# Substitutions in a minibinder against a SelB winged-helix protein

The starting design is a helical, 74-residue minibinder that rests mainly through its third helix on the target, the elongation factor SelB fourth winged-helix domain-containing protein of Enterococcus hirae. All structures and binding changes come from a computational model, not from measurement.

Target: MIQLLKKFNVIKEQQKRLSVYDFQVQFNSYQQVAKQKIERYLKNSGYMPIKKEELALLDKNAEEVLEALDATSAVFLTHEYVLSGKIYQQAIQQIRTYIKKNKKMTLADFLDMTNSSRKASMLILESIDKLGITKRVENYRILEKQEGD

Starting design: DAEAVEKLLRIFIKNTKKGSHEWRVLKLLLRELQRIKKAGDKKALRKLRQRVIRIIAVFYDIEQDDIEAWLASQ

Predicted structure:
């Protein structure tokens, strides 16, 4: 019972369209379709972040689902730009590997690594800096020292 | 090319249930395309072309490469 409350908005919608004898799987099915469309669109975009308003066009339920996606599916780099959660983790892993080997990473290094645009790279790198994984020093980045090491 | 993108949109609009979500989004994209064609904005055209491809791929479960190949053949 408590696990079903995770989808509070979904439960509210089910009450309006309830089939008396059926569990509310149909709501989950509609939202699951919207989630799959978002995930596919983001996967197809690769390292190019996508505006939230563009994702909202993918399905009539996309806007509500997008706000509920976990970080493995989607990451808001800013309030406006979204990246695939899998691509985001790939970027972090590539950055850690690169800096461990080369001591530092420039924007140009990251552009080459991802074959992305300057704007896309800046959005991604700034988000990763905010996580405390990397630190910008002038025109390059280093790995941030982890607390408790 | 703008004409190929317009042809693509009109084909899918014709073959999509009138009034559906997909139909309404495709009509919106077509209006945007017409505005961009009149303005002659080549940068906006390239951006819209890629958005149209990504949206159609998701709406109709088509590979982006197949849409690209069709556009190139026009």
């Amino acid at each position: 019972m408590i696990q079903l409350l995770k989808k509070f908005n979904v439960i509210k919608e089910q009450q309006k369209r309830l089939s008396v004898y059926d569990f509310q799987v149909q709501f989950n099915s509609y939202q699951q379709v919207a989630k799959q469309k978002i995930e596919r669109y983001l996967k197809n975009s690769g390292y190019m972040p996508i505006k939230k308003e563009e994702l909202a066009l993918l399905d009539k339920n996309a806007e509500e689902v997008l706000e509920a996606l976990d970080a493995t599916s989607a990451v808001f780099l800013t309030h406006e730009y979204v990246l695939s959660g899998k691509i985001y983790q790939q970027a972090i892993q590539q950055i850690r590997t690169y800096i461990k080997k080369n001591k530092k990473m420039t924007l140009a290094d990251f552009l080459d690594m991802t074959n992305s645009s300057r704007k896309a790279s800046m959005l991604i790198l700034e988000s990763i800096d905010k996580l405390g994984i990397t630190k910008r020093v002038e025109n390059y980045r280093i790995l941030e020292k982890q607390e408790g090491d | 090319d703008a004409e190929a993108v317009e042809k693509l949109l009109r084909i899918f609009i014709k073959n999509t249930k009138k009034g559906s979500h997909e139909w309404r989004v495709l009509k919106l994209l077509l209006r945007e395309l017409q505005r961009i064609k009149k303005a002659g904005d080549k940068k906006a055209l390239r951006k819209l072309r890629q958005r149209v491809i990504r949206i159609i791929a998701v709406f109709y479960d088509i590979e982006q490469d197949d849409i690209e190949a069709w556009l190139a053949s026009q």

Target residues are labelled as such; all others are the binder's. On helix 3, Val58 lies against target Lys37, Arg40 and Tyr41, Phe59 meets target Leu58, and Arg51 and Arg54 pair with target Glu54. Helix 2 contributes His21 and Glu22, while the loop after helix 3 and the start of helix 4 reach target Arg40 and Asn44.

## Step 1

The substitutions are Glu22 to Trp, Asp61 to Glu and Gln64 to Leu. The original acids form salt bridges with target Lys37 and Arg40, respectively, and Gln64 touches target Asn44. With these applied, binding should weaken sharply. No reliable pose emerges; lost charge pairing may contribute.

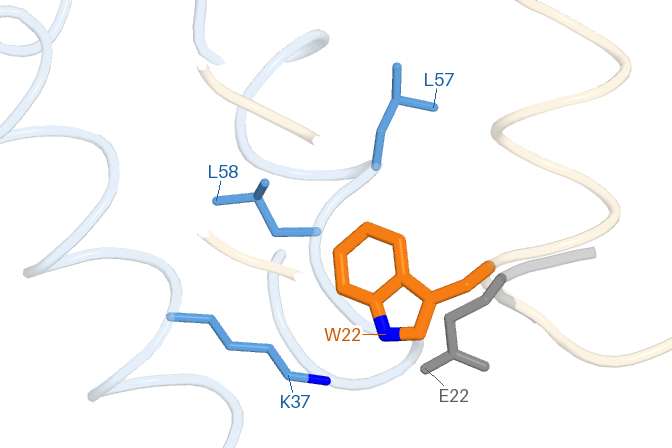
Glu22 to Trp near target Lys37, Leu57 and Leu58, with the old side chain gray, the new one orange and target residues blue. Each close-up shows one of several predicted models, with close polar atoms joined by dashes; the description keeps to bonds found in a majority of the models.

## Step 2

Arg51 to Tyr, Phe59 to Tyr and Glu63 to Lys alter a salt bridge with target Glu54, packing against target Leu58 and a glancing contact with target Arg40. This binder is predicted to stick far worse than the running best. Both tyrosines make contact, but neither position 51 nor Arg54 retains its salt bridge, which may explain the loss.

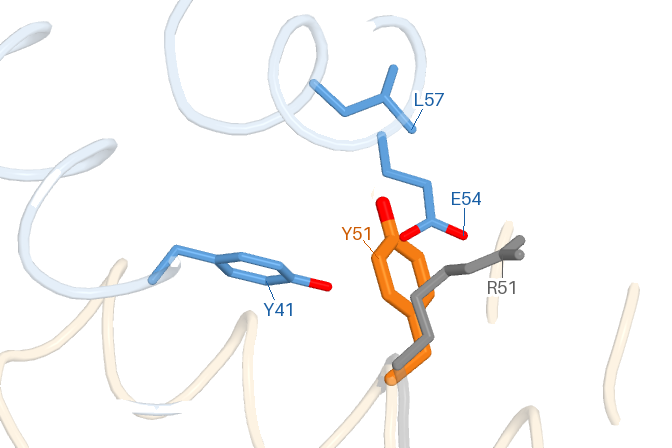
Arg51 to Tyr near target Tyr41, Glu54 and Leu57.

## Step 3

This step combines Val25 to Thr, Arg54 to Tyr and Val58 to Asp. Val25 grazes target Leu57, Arg54 engages target Tyr41 and Glu54, and Val58 sits centrally. The expected result is a much looser binder. It cannot be placed with confidence, leaving the cause open.

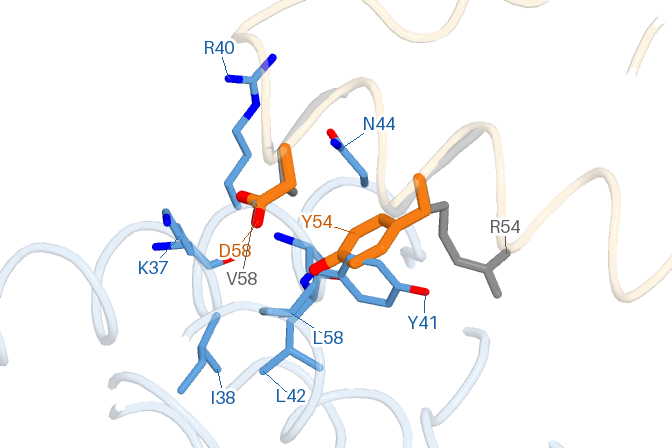
Arg54 to Tyr and Val58 to Asp, overlaid on the earlier pose near target Lys37, Arg40 and Tyr41.

## Step 4

Val58 to Asp alone replaces the side chain lying against target Lys37, Arg40 and Tyr41. Computed binding shows a large loss relative to the running best, with no dependable pose. Despite the nearby positive charges, this site probably presents hydrocarbon stems and a ring, making a buried carboxylate costly.

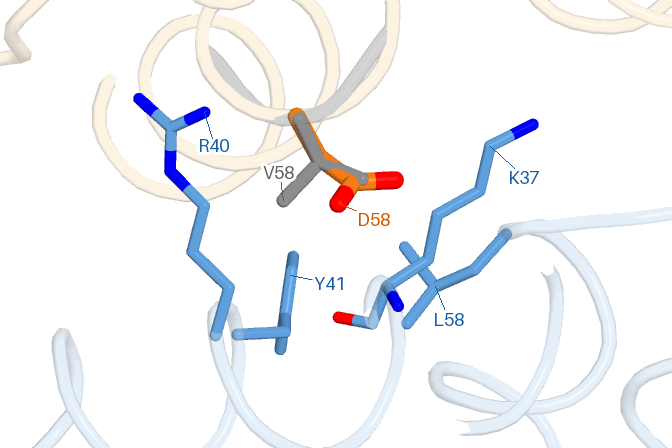
Val58 to Asp, overlaid on the earlier pose near target Lys37, Arg40, Tyr41 and Leu58.

## Step 5

Gln64 to Pro changes a residue touching target Asn44. When it is applied, binding should strengthen, and the variant becomes the running best. Pro64 touches the same residue, so that contact does not explain the gain. Proline may suit the beginning of helix 4.

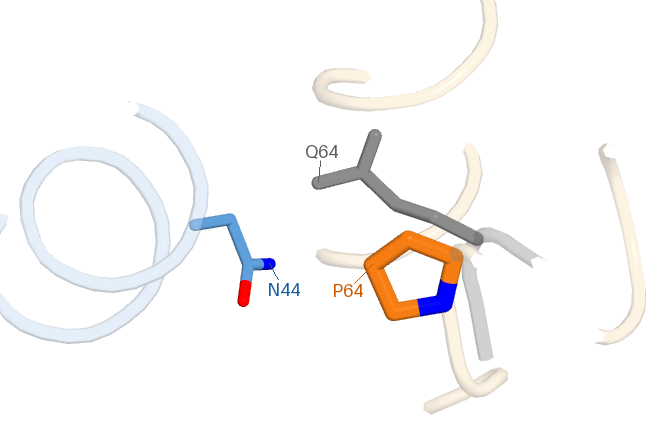
Gln64 to Pro beside target Asn44.

## Step 6

His21 to Phe, Arg51 to Ile and Arg54 to Gly come together. His21 hydrogen-bonds to the backbone of target Leu57 and touches target Asp59. Both arginines pair with target Glu54, and Arg54 also reaches target Tyr41, Asn44 and Ser45. This binder is predicted to stick better than the running best, and all three substitutions carry forward.

Phe21 lies against target Leu57, Asp59 and Lys60, Ile51 touches target Glu54, and Gly54 makes little contact. Ile55 and Val58 gain contacts with target Leu57 and Leu58, respectively. Nonpolar packing seems to outweigh the lost salt bridges, although no substitution can be credited alone.

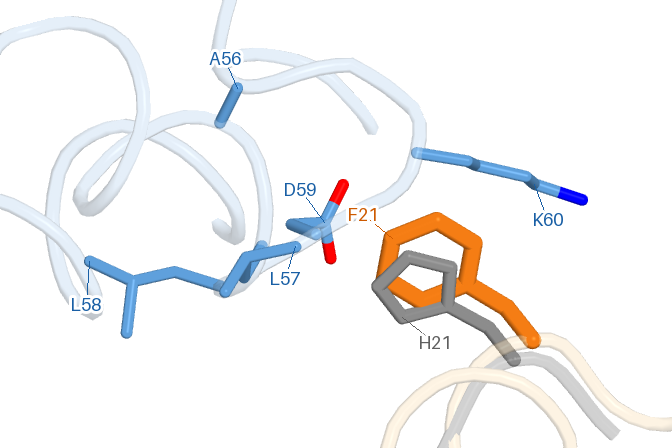
His21 to Phe beside target residues Ala56 through Lys60.

## Step 7

The substitutions are Lys47 to Tyr, Ile51 to Asn and Ala57 to Gln. Lys47 lies near target Lys51, Ile51 touches target Glu54, and Ala57 grazes target Arg40 and Asn44. Together they yield a much looser binder in the model. Asn51 hydrogen-bonds to target Tyr41, but the binder moves, plausibly at a cost: Ile55 leaves target Leu57 and Ile62 loses its backbone hydrogen bond to target Arg40.

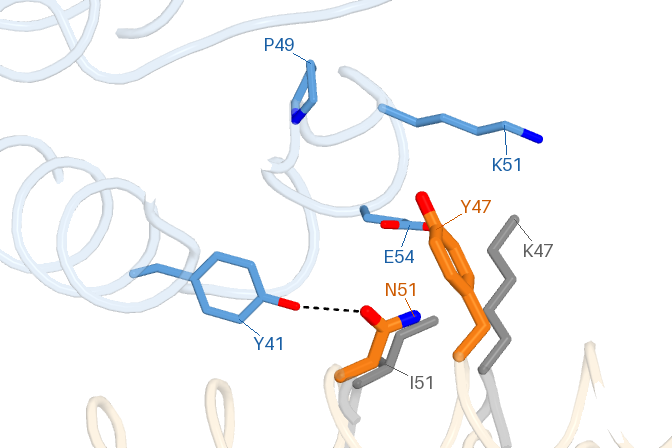
Ile51 to Asn and Lys47 to Tyr near target Tyr41, Lys51 and Glu54.

## Step 8

Ala57 to Leu, Phe59 to Val and Asp61 to Glu affect a marginal contact, packing against target Leu58 and the salt bridge with target Arg40. Predicted binding is about level with the running best, which stays. Val59 still reaches target Leu58. New packing between Val25 and target Leu57 may offset contacts lost at target Arg40 and Asn44.

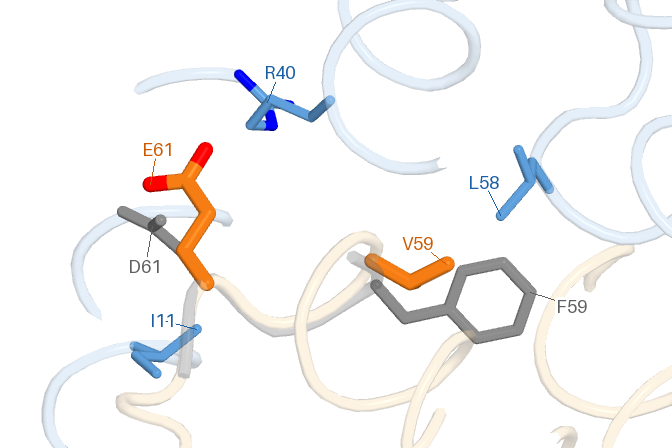
Phe59 to Val and Asp61 to Glu near target Arg40 and Leu58, with the old binder overlaid on the new pose.

## Step 9

Phe21 to Lys, Ile51 to Glu and Ile55 to Val change residues that together cover target Glu54, Leu57, Asp59 and Lys60. With these applied, contact should weaken greatly. No credible pose is found, perhaps because nonpolar surface shrinks and Glu51 would face the negative charge of target Glu54.

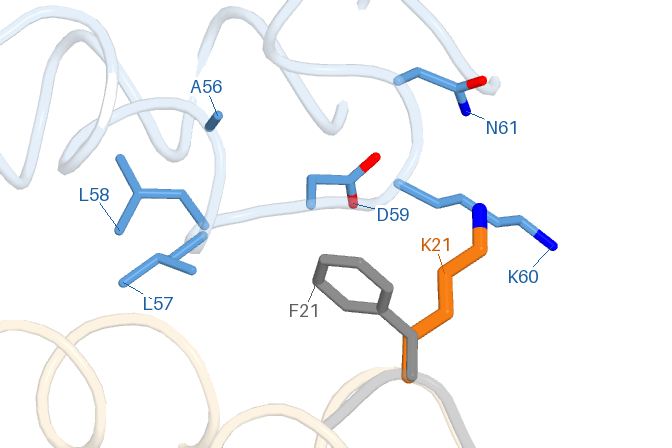
Phe21 to Lys, overlaid on the earlier pose near target Leu57, Asp59 and Lys60.

## Step 10

Phe21 to Leu removes the ring resting on target Leu57, Asp59 and Lys60. This binder is expected to stick far worse than the running best. The pose moves, and of those partners Leu21 keeps only target Asp59. Hydrophobicity alone appears insufficient without the ring's breadth.

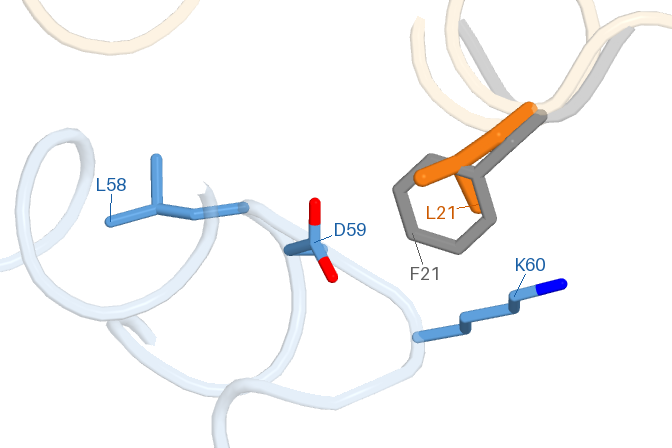
Phe21 to Leu near target Leu58, Asp59 and Lys60, with the old binder overlaid on the new pose.

## Step 11

This step combines Leu28 to Ile, Phe59 to Ile and Ile62 to Val. Leu28 grazes target Leu57, Phe59 meets target Leu58, and the Ile62 backbone bonds to target Arg40. The prediction is a looser binder. Val62 keeps that bond, but Ile59 only skims the target leucines and Pro64 leaves target Asn44, suggesting poorer packing despite some new contacts.

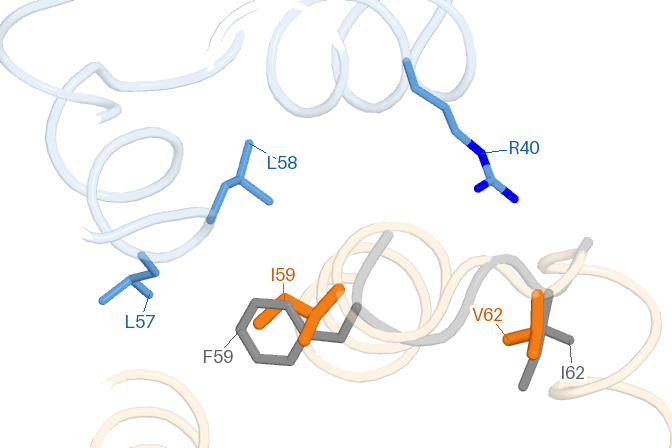
Ile62 to Val and Phe59 to Ile near target Arg40, Leu57 and Leu58.

## Step 12

Asp65 to Ser changes a helix 4 residue with no lasting target contact. The computed result is approximate parity with the running best, which is retained. The pose shifts, but Ser65 also stays out of the interface, which probably explains the tolerance.

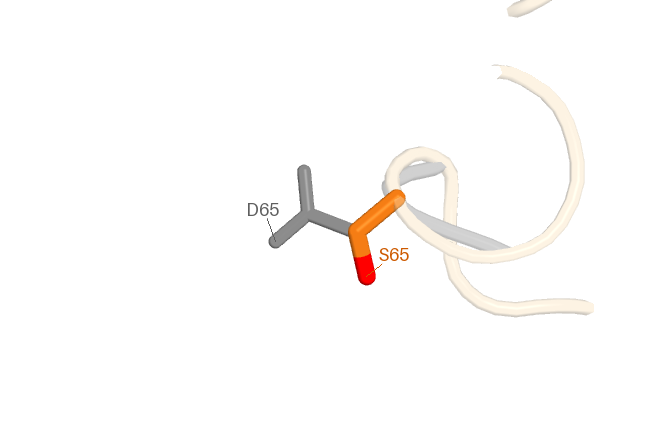
Asp65 to Ser, with the old binder overlaid on the new pose and no target residue close enough to draw.

## Step 13

The substitutions are Phe59 to Leu, Pro64 to Glu and Asp65 to Ser. Phe59 and Pro64 touch target Leu58 and Asn44, respectively. When all three are applied, binding should weaken sharply. The pose is uncertain. Since Ser65 alone is tolerated, suspicion falls on the other two or the combination.

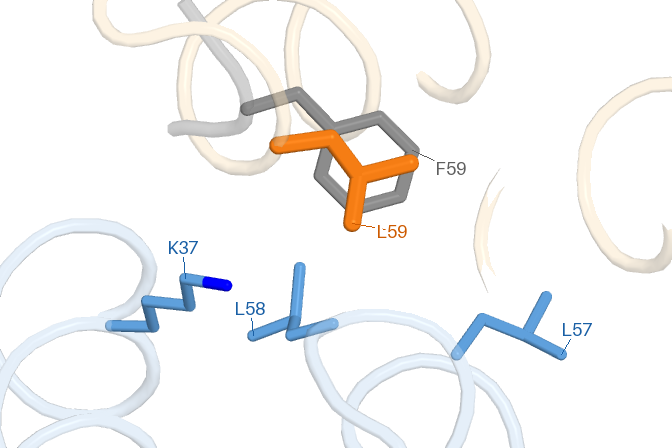
Phe59 to Leu near target Lys37, Leu57 and Leu58.

## Step 14

Asp61 to Ser replaces the loop acid paired with target Arg40. This binder is predicted to stick about as well as the running best and is not carried forward. Ser61 scarcely reaches the arginine in an adjusted pose, so the salt bridge appears dispensable.

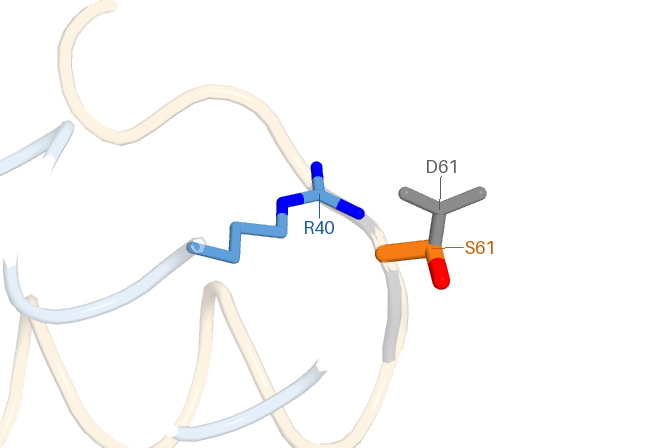
Asp61 to Ser near target Arg40, with the old binder overlaid on the new pose.

## Step 15

Glu22 to Leu replaces the helix 2 acid paired with target Lys37. In the model it yields a much looser binder. Leu22 finds no stable partner, and the Ile62 backbone bond to target Arg40 disappears. This salt bridge probably helps hold the binder in place.

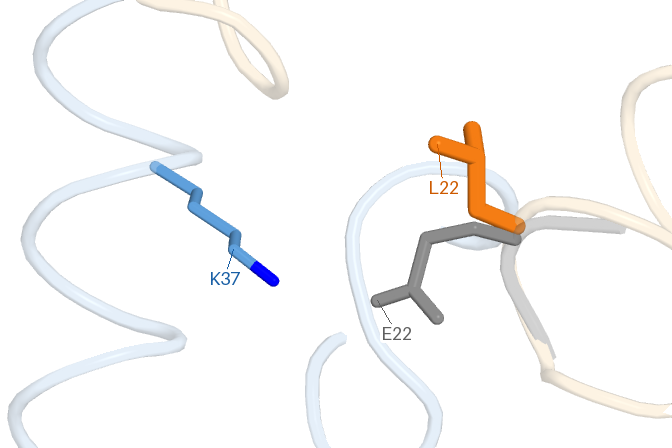
Glu22 to Leu near target Lys37.

## Step 16

Phe21 to Arg exchanges the ring on target Leu57, Asp59 and Lys60 for a flexible cation. Predicted binding shows a large loss relative to the running best. In a shifted pose, Arg21 hydrogen-bonds to the backbone of target Ala56 but, like Leu21, no longer packs against target Leu57, suggesting that this contact matters.

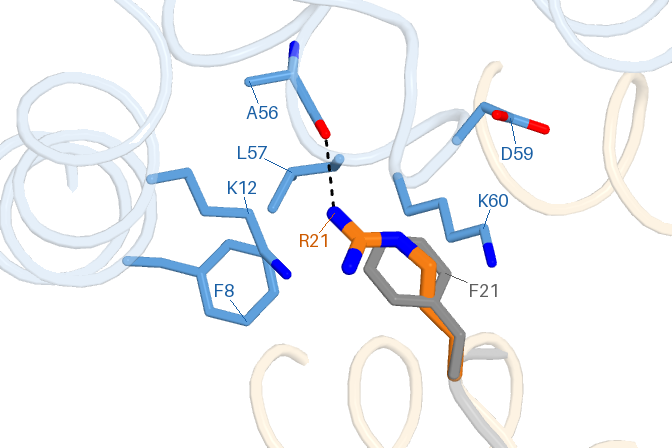
Phe21 to Arg near target Ala56, Leu57, Asp59 and Lys60, with the old binder overlaid on the new pose.

## Step 17

The substitutions are Gln50 to Arg, Pro64 to Ile and Glu68 to Arg. Of the old residues, only Pro64 has a steady partner, target Asn44. With these applied, binding should strengthen, and the variant becomes the running best.

Arg50, on helix 3, lies against target Met48 and pairs with target Glu54. Ile64 touches target Asn44, Arg68 makes no lasting contact, and Lys47 is no longer close to target Lys51. Better charge matching is a plausible cause, though no substitution is tested alone.

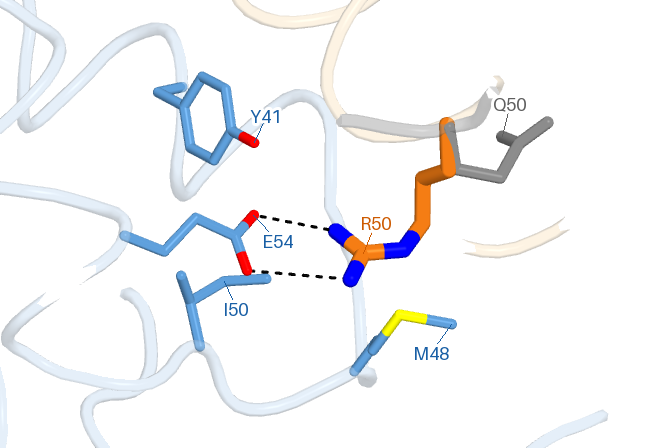
Gln50 to Arg near target Tyr41, Met48, Ile50 and Glu54.

## What this target wants from a binder

The overall best design is: DAEAVEKLLRIFIKNTKKGSFEWRVLKLLLRELQRIKKAGDKKALRKLRRIVIGIIAVFYDIEIDDIRAWLASQ

It carries Phe21, Arg50, Ile51, Gly54, Ile64 and Arg68. Its interface is modelled with confidence, and its predicted binding is far better than that of the starting design.

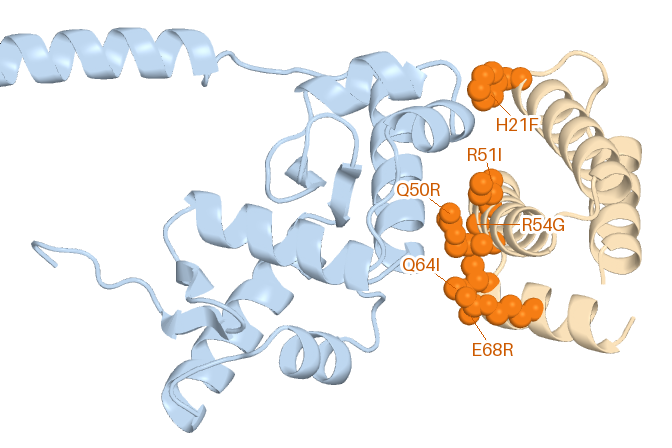
The final complex, with the target pale blue, the binder pale orange and side chains that differ from the start as orange spheres.

The predictions most clearly favor an aromatic ring at position 21 over target Leu57, Asp59 and Lys60, an acid at 22 facing target Lys37, and a compact nonpolar residue at 58. Evidence from combined substitutions also supports nonpolar side chains at 51, 55 and 59, and an arginine at 50 reaching target Glu54.

Positions 61 and 65 tolerate serine, while proline and isoleucine both appear at 64 in improved designs. The predictions argue against placing an acid at 58, removing the acid at 22, or trading the ring at 21 for an aliphatic or charged side chain.